Biochemist: The target is 2-amino-4-hydroxy-6-hydroxymethyldihydropteridine diphosphokinase from a gammaproteobacterium.

Its sequence, possibly a single domain, is: MIPVYVSIGSNVDPEYNVCRAARLLRETFGEVRFSPVYRNPAVGFEGEDFLNLAAAFDSALPVESLLARLRAIEDRCGRRRGRARFAPRTLDLDLLLYGDAVLARDGLVLPRPEILEHAFVLRPLAELAPELTHPVAQRPLRVLWQEFAGRRGEMRPVRLACLEP

The starting design is a 69-residue minibinder: MDLDEFIKELAYSFAGVPPPSPKWLELAFKELGLDKKEIEEAMEKFKEIYKKAKKELKEELKKEEEEEQ

In silico complex, binder last:
Amino acid sequence: MIPVYVSIGSNVDPEYNVCRAARLLRETFGEVRFSPVYRNPAVGFEGEDFLNLAAAFDSALPVESLLARLRAIEDRCGRRRGRARFAPRTLDLDLLLYGDAVLARDGLVLPRPEILEHAFVLRPLAELAPELTHPVAQRPLRVLWQEFAGRRGEMRPVRLACLEP
Amino acid sequence: MDLDEFIKELAYSFAGVPPPSPKWLELAFKELGLDKKEIEEAMEKFKEIYKKAKKELKEELKKEEEEEQ
């Protein structure tokens, strides 16, 4: 079993789509832990605020099979396919960590660089796994989050009943 | 994983978005076992391949737009 961490984001009916994603993740992977949920403004483009959180579970799947399952959940949540490759999505599920793997292949990059670059990725992840050593930075996520002071932006906690055990 | 393949896959994965920071790249290459000189060479190679990947993506988008007309 390998510890897996996923980022969840939505800015289209976000409470509904996050709850739907949570149900599908539990159906697919069994026991899933969820971080607190945060609402934050859409940076770099106009739109609804995002809901962001992290999920953690253990899996025996090879990483390629895991990615296929995550993509299937995105597709079931009404992922829109426009003619432009930047068409909006109702739900983003991004694989952040697959054990301590450091790799890049076939469009997969682990650990995701965004963990160290965006508060809306790092904060929920650090709350799920504060003592986890980041495979590239080689430091606990709690410490990495503490060092984000001054870069944290506006994130407001949101409570979603569907994420409670 | 082969270093050249890692650099290529990384560069193409980020062709449509801002690339990983220089600091992240240094740390990742260090974790893969590269020394200081090897890291400098790998980062330069990444820059070259990333530039090529961005050009290829731009041409793909132009081609898709023409096919829609």

How does it sit on the target?

Structural biologist: It has no placement that can be trusted. Every structure and binding effect we discuss is computed rather than measured.

Biochemist: Each mutant is compared with the baseline, the best design so far. Which way does affinity move with binder Pro20 to Gln and Glu64 to Met?

Structural biologist: Downward, in the prediction. The edits remove a rigid proline from a loop and a negative charge from helix 3. Neither design is reliably placed, so contacts cannot explain the drop. The starting design remains the baseline.

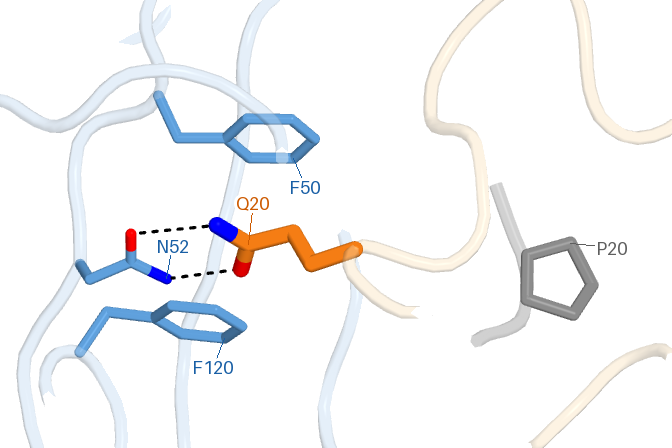
Pro20 to Gln, with the old binder laid onto the new pose: old side chain gray, new one orange, and target Phe50, Asn52 and Phe120 blue. These views use one predicted model apiece and draw its polar contacts as dashes; only those that persist from model to model count as bonds in the text.

Biochemist: Is binding preserved with Ser13 to Ala and Leu57 to Tyr?

Structural biologist: Preserved and improved, as predicted binding goes. The binder now takes a definite position, with Ala13 in helix 1 against target Gly107, where a small methyl group plausibly suits a close approach to the loop. Binder Tyr57, in helix 3, makes no consistent contact, though either edit could contribute. Both carry forward.

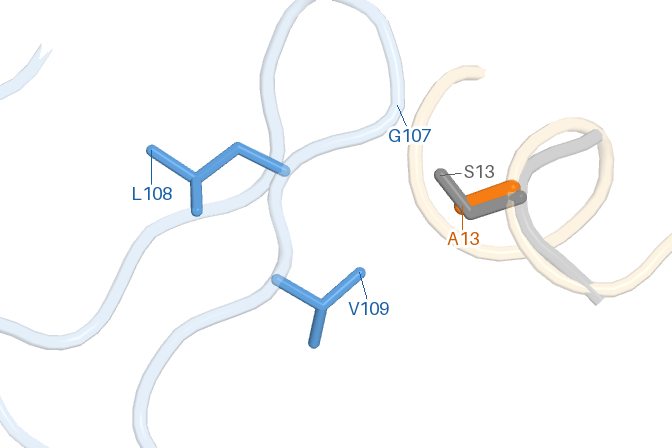
Ser13 to Ala beside target Gly107, Leu108 and Val109.

Biochemist: Tell me plainly whether Leu10 to Val with Phe14 to Ile helps or harms.

Structural biologist: It harms predicted binding greatly. In the baseline, both helix 1 residues rest on target Val109, and Phe14 also meets target Pro113. The mutant has no dependable placement. Both replacements are smaller and beta-branched, which could weaken the helix or spoil its fit. Neither is kept.

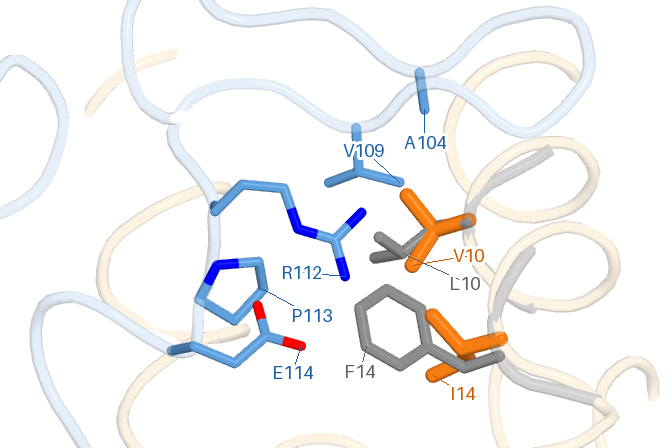
Leu10 to Val and Phe14 to Ile, laid onto the baseline pose near target Val109 and Pro113.

Biochemist: Is Leu10 to Asp with Glu65 to Arg expected to enhance or reduce affinity?

Structural biologist: Expected to reduce it sharply, and the binder's position again becomes uncertain. Binder Glu65, in helix 3, has no lasting contact to lose, whereas Leu10 lies against target Val109. Putting a carboxylate beside that hydrophobic strand residue is the likelier cost, although the edits aren't separated. The baseline stays.

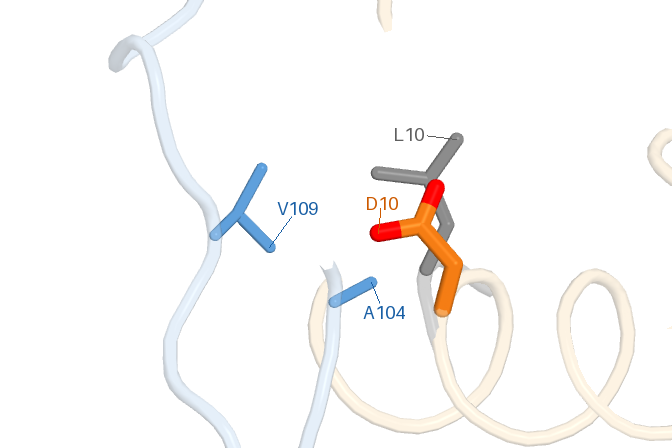
Leu10 to Asp, laid onto the baseline pose near target Ala104 and Val109.

Biochemist: Which direction does affinity take with Phe14 to Arg?

Structural biologist: Upward, by prediction. Arginine keeps the ring's contacts with target Val109 and Pro113 and adds a salt bridge to target Glu114. That pairing seems to outweigh the nearby positive charge of target Arg112 and the lost contact between binder Trp24 and target Leu116. Arg14 joins the baseline.

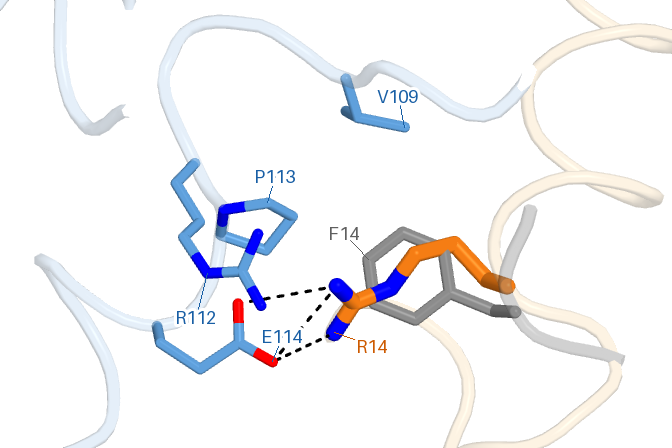
Phe14 to Arg among target Val109, Arg112, Pro113 and Glu114.

Biochemist: Does the mutant with Ala13 to Pro and Trp24 to Tyr preserve binding?

Structural biologist: No, predicted binding is much reduced. In the baseline, Ala13 meets target Gly107, and Trp24 in helix 2 covers target Val109, Pro111 and Pro113. The mutant cannot be placed with confidence. Proline may distort helix 1, and tyrosine brings a hydroxyl toward a nonpolar patch. Either could be responsible, and both are dropped.

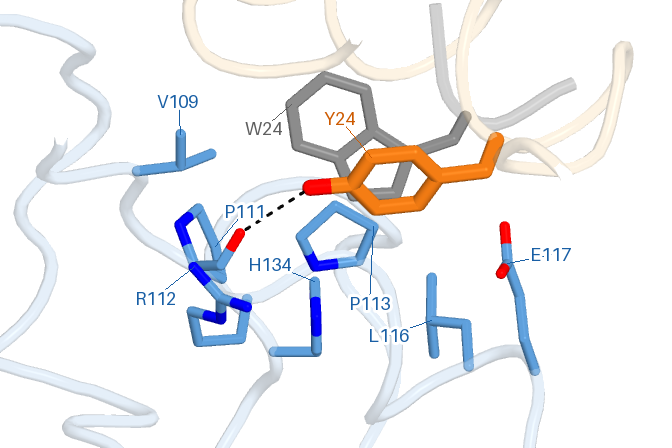
Trp24 to Tyr near target Val109, Pro111, Pro113 and Leu116.

Biochemist: Do Glu31 to Arg and Leu61 to Glu help or harm?

Structural biologist: They help predicted binding. Binder Glu31, in helix 2, hydrogen-bonds to target Gln138. Arginine instead lies along that glutamine and bonds to the backbone of target Pro135, a plausible job for a long hydrogen-bond donor. Binder Trp24 also regains target Leu116. Position 61, in helix 3, has no stable contact before or after, but its share isn't isolated. Both edits are kept.

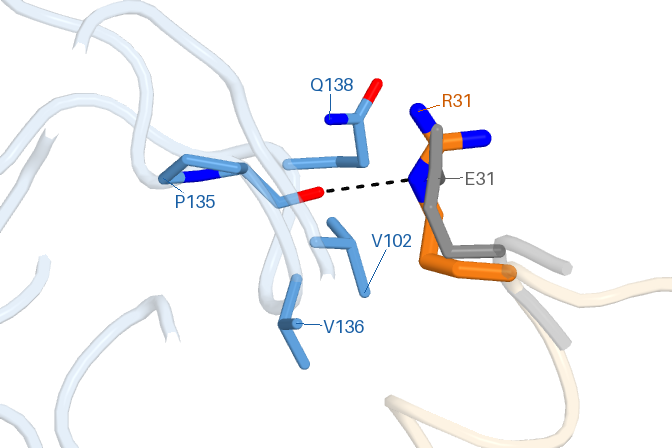
Glu31 to Arg beside target Pro135, Val136 and Gln138.

Biochemist: Should Ala13 to Ser with Tyr57 to Phe enhance or reduce affinity?

Structural biologist: It is expected to do neither. Serine stays against target Gly107 and hydrogen-bonds to its backbone, while binder Leu10 picks up target Ala104. Phenylalanine loses the tyrosine's glancing contact with target Arg85. The new bond may only repay the cost of taking a hydroxyl out of water. The baseline is unchanged.

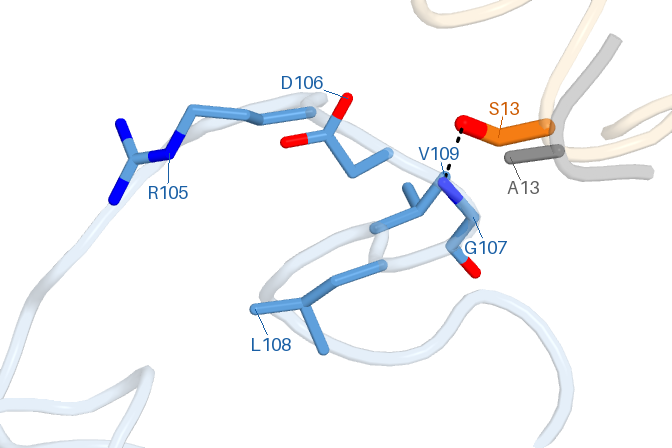
Ala13 to Ser near target Asp106, Gly107 and Leu108.

Biochemist: Where does affinity go with Glu9 to Ile?

Structural biologist: Steeply downward, as modelled. Binder Glu9, in helix 1, lies against target Ala104 and Arg105 and hydrogen-bonds to the backbone of target Asp106. Isoleucine keeps the packing and removes the like-charge pairing with that aspartate, but loses the bond, and binder Ala13 loses target Gly107. I infer that the bond holds helix 1 against this loop. Glu9 stays.

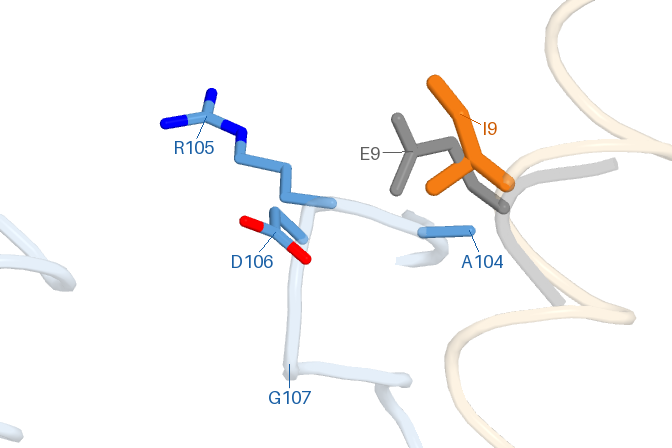
Glu9 to Ile beside target Ala104, Arg105, Asp106 and Gly107.

Biochemist: Is binding preserved with Pro20 to Thr and Arg31 to Ser?

Structural biologist: No, it's predicted to be reduced. Threonine still meets target Pro113, as the proline does. Serine gives up the bond to target Pro135 and the contact with Gln138, merely brushing target Val102, Pro135 and Val136. It is probably too short, though a looser binder loop could also contribute. Neither edit is retained.

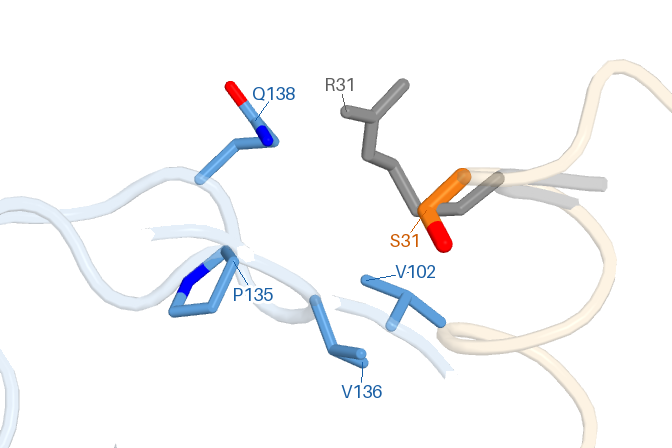
Arg31 to Ser near target Val102, Pro135, Val136 and Gln138.

Biochemist: Plainly, do Leu10 to Ala, Trp24 to Phe and Ala28 to Leu together help or harm?

Structural biologist: They help, according to the prediction. Ala10 only grazes target Ala104 and Val109. Phe24 lets go of target Val109 but keeps Pro113 and Leu116, and Leu28 in helix 2 offers a larger hydrophobic group to the same partner, target Val136. Elsewhere, binder Ala13 gains target Leu108, binder Ser21 hydrogen-bonds to target Glu117, and the charge of binder Glu9 no longer crowds target Asp106, while binder Leu27 loses target Ala137. Redistributing bulk may let the helices settle better, but no single edit can take the credit. All three carry forward.

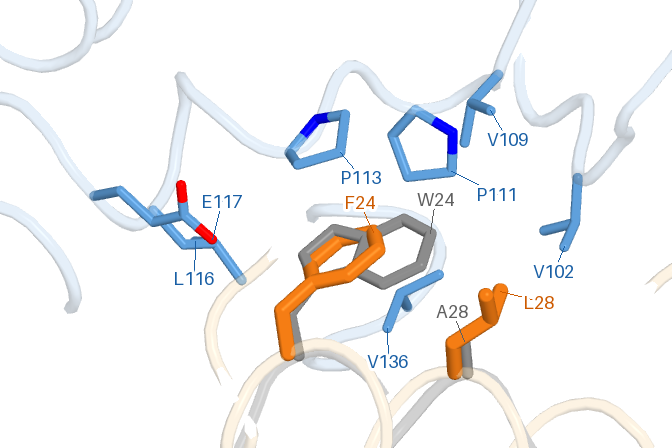
Trp24 to Phe and Ala28 to Leu with target Val109, Pro113, Leu116 and Val136.

Biochemist: Is Arg14 to Phe, on this baseline, expected to be enhancing or reducing?

Structural biologist: Expected to be reducing. The ring touches target Val109, Arg112 and Pro113 but cannot form the salt bridge to Glu114. Binder Ala13 also loses target Leu108, and binder Glu9 is again near the charge of target Asp106. Swaps in both directions favor arginine, suggesting that the charge pair matters. Arg14 stays.

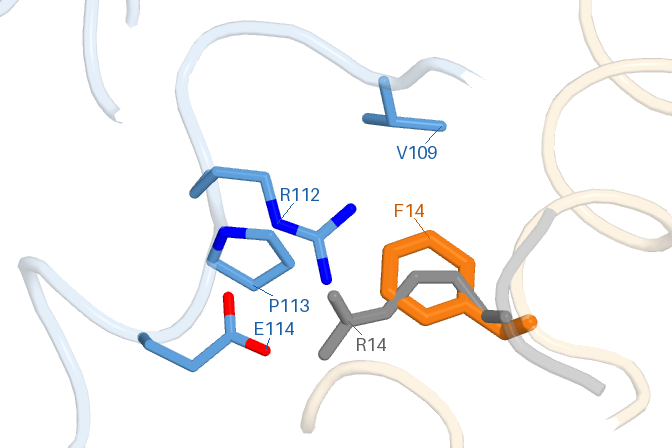
Arg14 to Phe among target Val109, Arg112, Pro113 and Glu114.

Biochemist: Which way does affinity move with Ala13 to Tyr and Leu32 to Val?

Structural biologist: Far downward in the prediction, with no reliable placement left. Binder Ala13 fits against target Gly107 and Leu108, where there is probably no room for a ring. Binder Leu32, in helix 2, only skims target Val102, so it is the weaker suspect, though not cleared. The baseline holds.

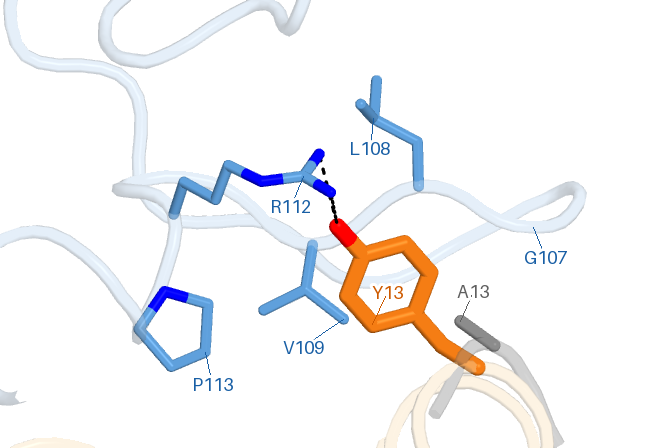
Ala13 to Tyr near target Gly107, Leu108 and Val109.

Biochemist: Is binding preserved with Ala13 to Ser and Phe24 to Leu?

Structural biologist: No, computed binding is greatly reduced. Serine hydrogen-bonds to the backbones of target Gly107 and Leu108 but no longer nestles against the latter. Leucine keeps target Pro113 and trades Leu116 for Glu117, and the like charges of binder Glu9 and target Asp106 draw close again. Serine is tolerated in an earlier mutant, so I suspect the lost ring, although the background differs. Neither edit is kept.

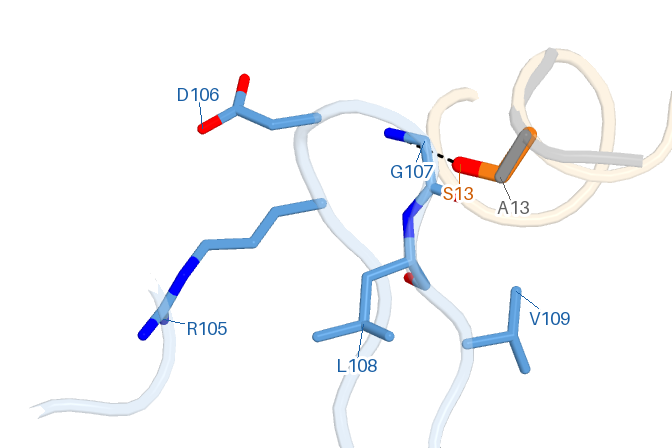
Ala13 to Ser beside target Asp106, Gly107, Leu108 and Val109.

Biochemist: Tell me whether Leu32 to Gln with Glu61 to Trp helps or harms.

Structural biologist: It harms modelled binding. Binder position 32 stays at the fringe of target Val102. Binder Glu61 now rests against target Phe86 in the baseline, and tryptophan does likewise. The contacts don't explain this loss, and the baseline stands.

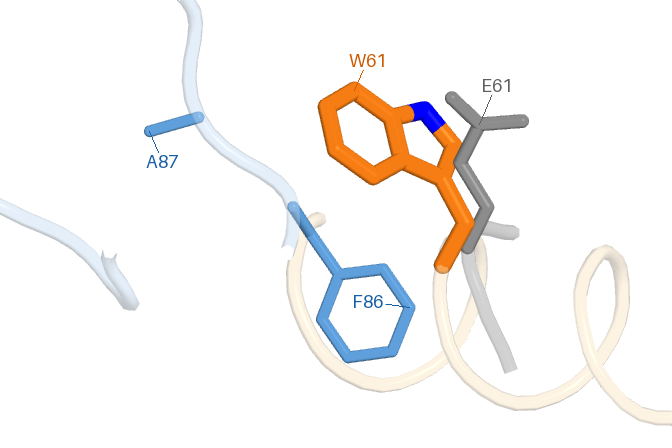
Glu61 to Trp beside target Phe86 and Ala87.

Biochemist: Is Ala10 to Met expected to enhance or reduce affinity?

Structural biologist: Neither, with predicted affinity about the same. Methionine makes fuller contact with target Val109, but binder Ala13 loses target Leu108, and binder Glu9 nears the charge of target Asp106. These effects may cancel. Ala10 stays.

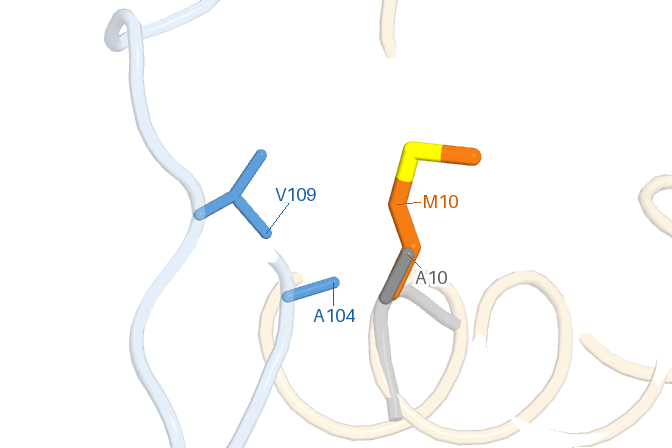
Ala10 to Met near target Ala104 and Val109.

Biochemist: Which design is best overall?

Structural biologist: The one carrying Leu10 to Ala, Ser13 to Ala, Phe14 to Arg, Trp24 to Phe, Ala28 to Leu, Glu31 to Arg, Leu57 to Tyr and Leu61 to Glu. It is predicted to bind far better than the start, with a confidently modelled interface.

Its sequence is: MDLDEFIKEAAYARAGVPPPSPKFLELLFKRLGLDKKEIEEAMEKFKEIYKKAKKEYKEEEKKEEEEEQ

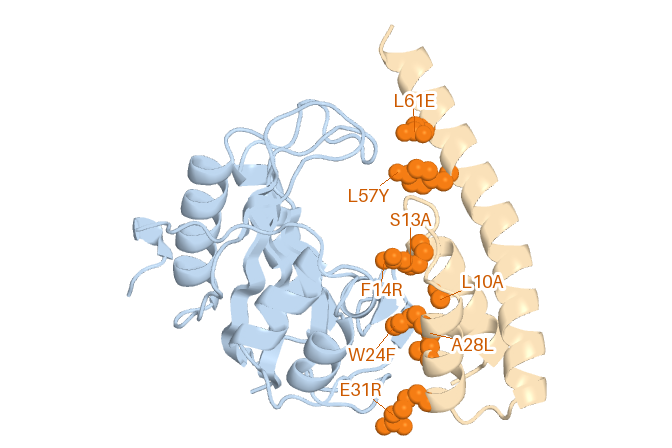
The final complex, with the target pale blue, the binder pale orange and side chains that differ from the start as orange spheres.

Biochemist: What does this target want from a binder?

Structural biologist: In helix 1, the predictions favor Glu9 bonding to the backbone of target Asp106, a small residue at 13 against target Gly107 and Leu108, and Arg14 crossing target Val109 and Pro113 to reach Glu114. Binder Phe6, never varied, covers target Leu103 and Ala104, while position 10 accepts alanine or methionine.

Further along, they favor Pro20 on target Pro113, Ser21 bonding to target Glu117, a phenyl ring at 24 on target Pro113 and Leu116, hydrophobic Leu28 on target Val136, and long Arg31 reaching the backbone of target Pro135. In helix 3, binder Tyr57, Glu60, Glu61 and Glu64 gather around target Phe86, with Glu60 forming a salt bridge to target Arg85.

The predictions most clearly disfavor trading the polar contacts of binder Glu9 or Arg14 for hydrophobic packing alone. Less certainly, because those edits come in pairs, they disfavor aspartate or valine at 10, proline or a bulky ring at 13, isoleucine at 14, replacing Pro20, leucine or tyrosine at 24, and a short side chain at 31.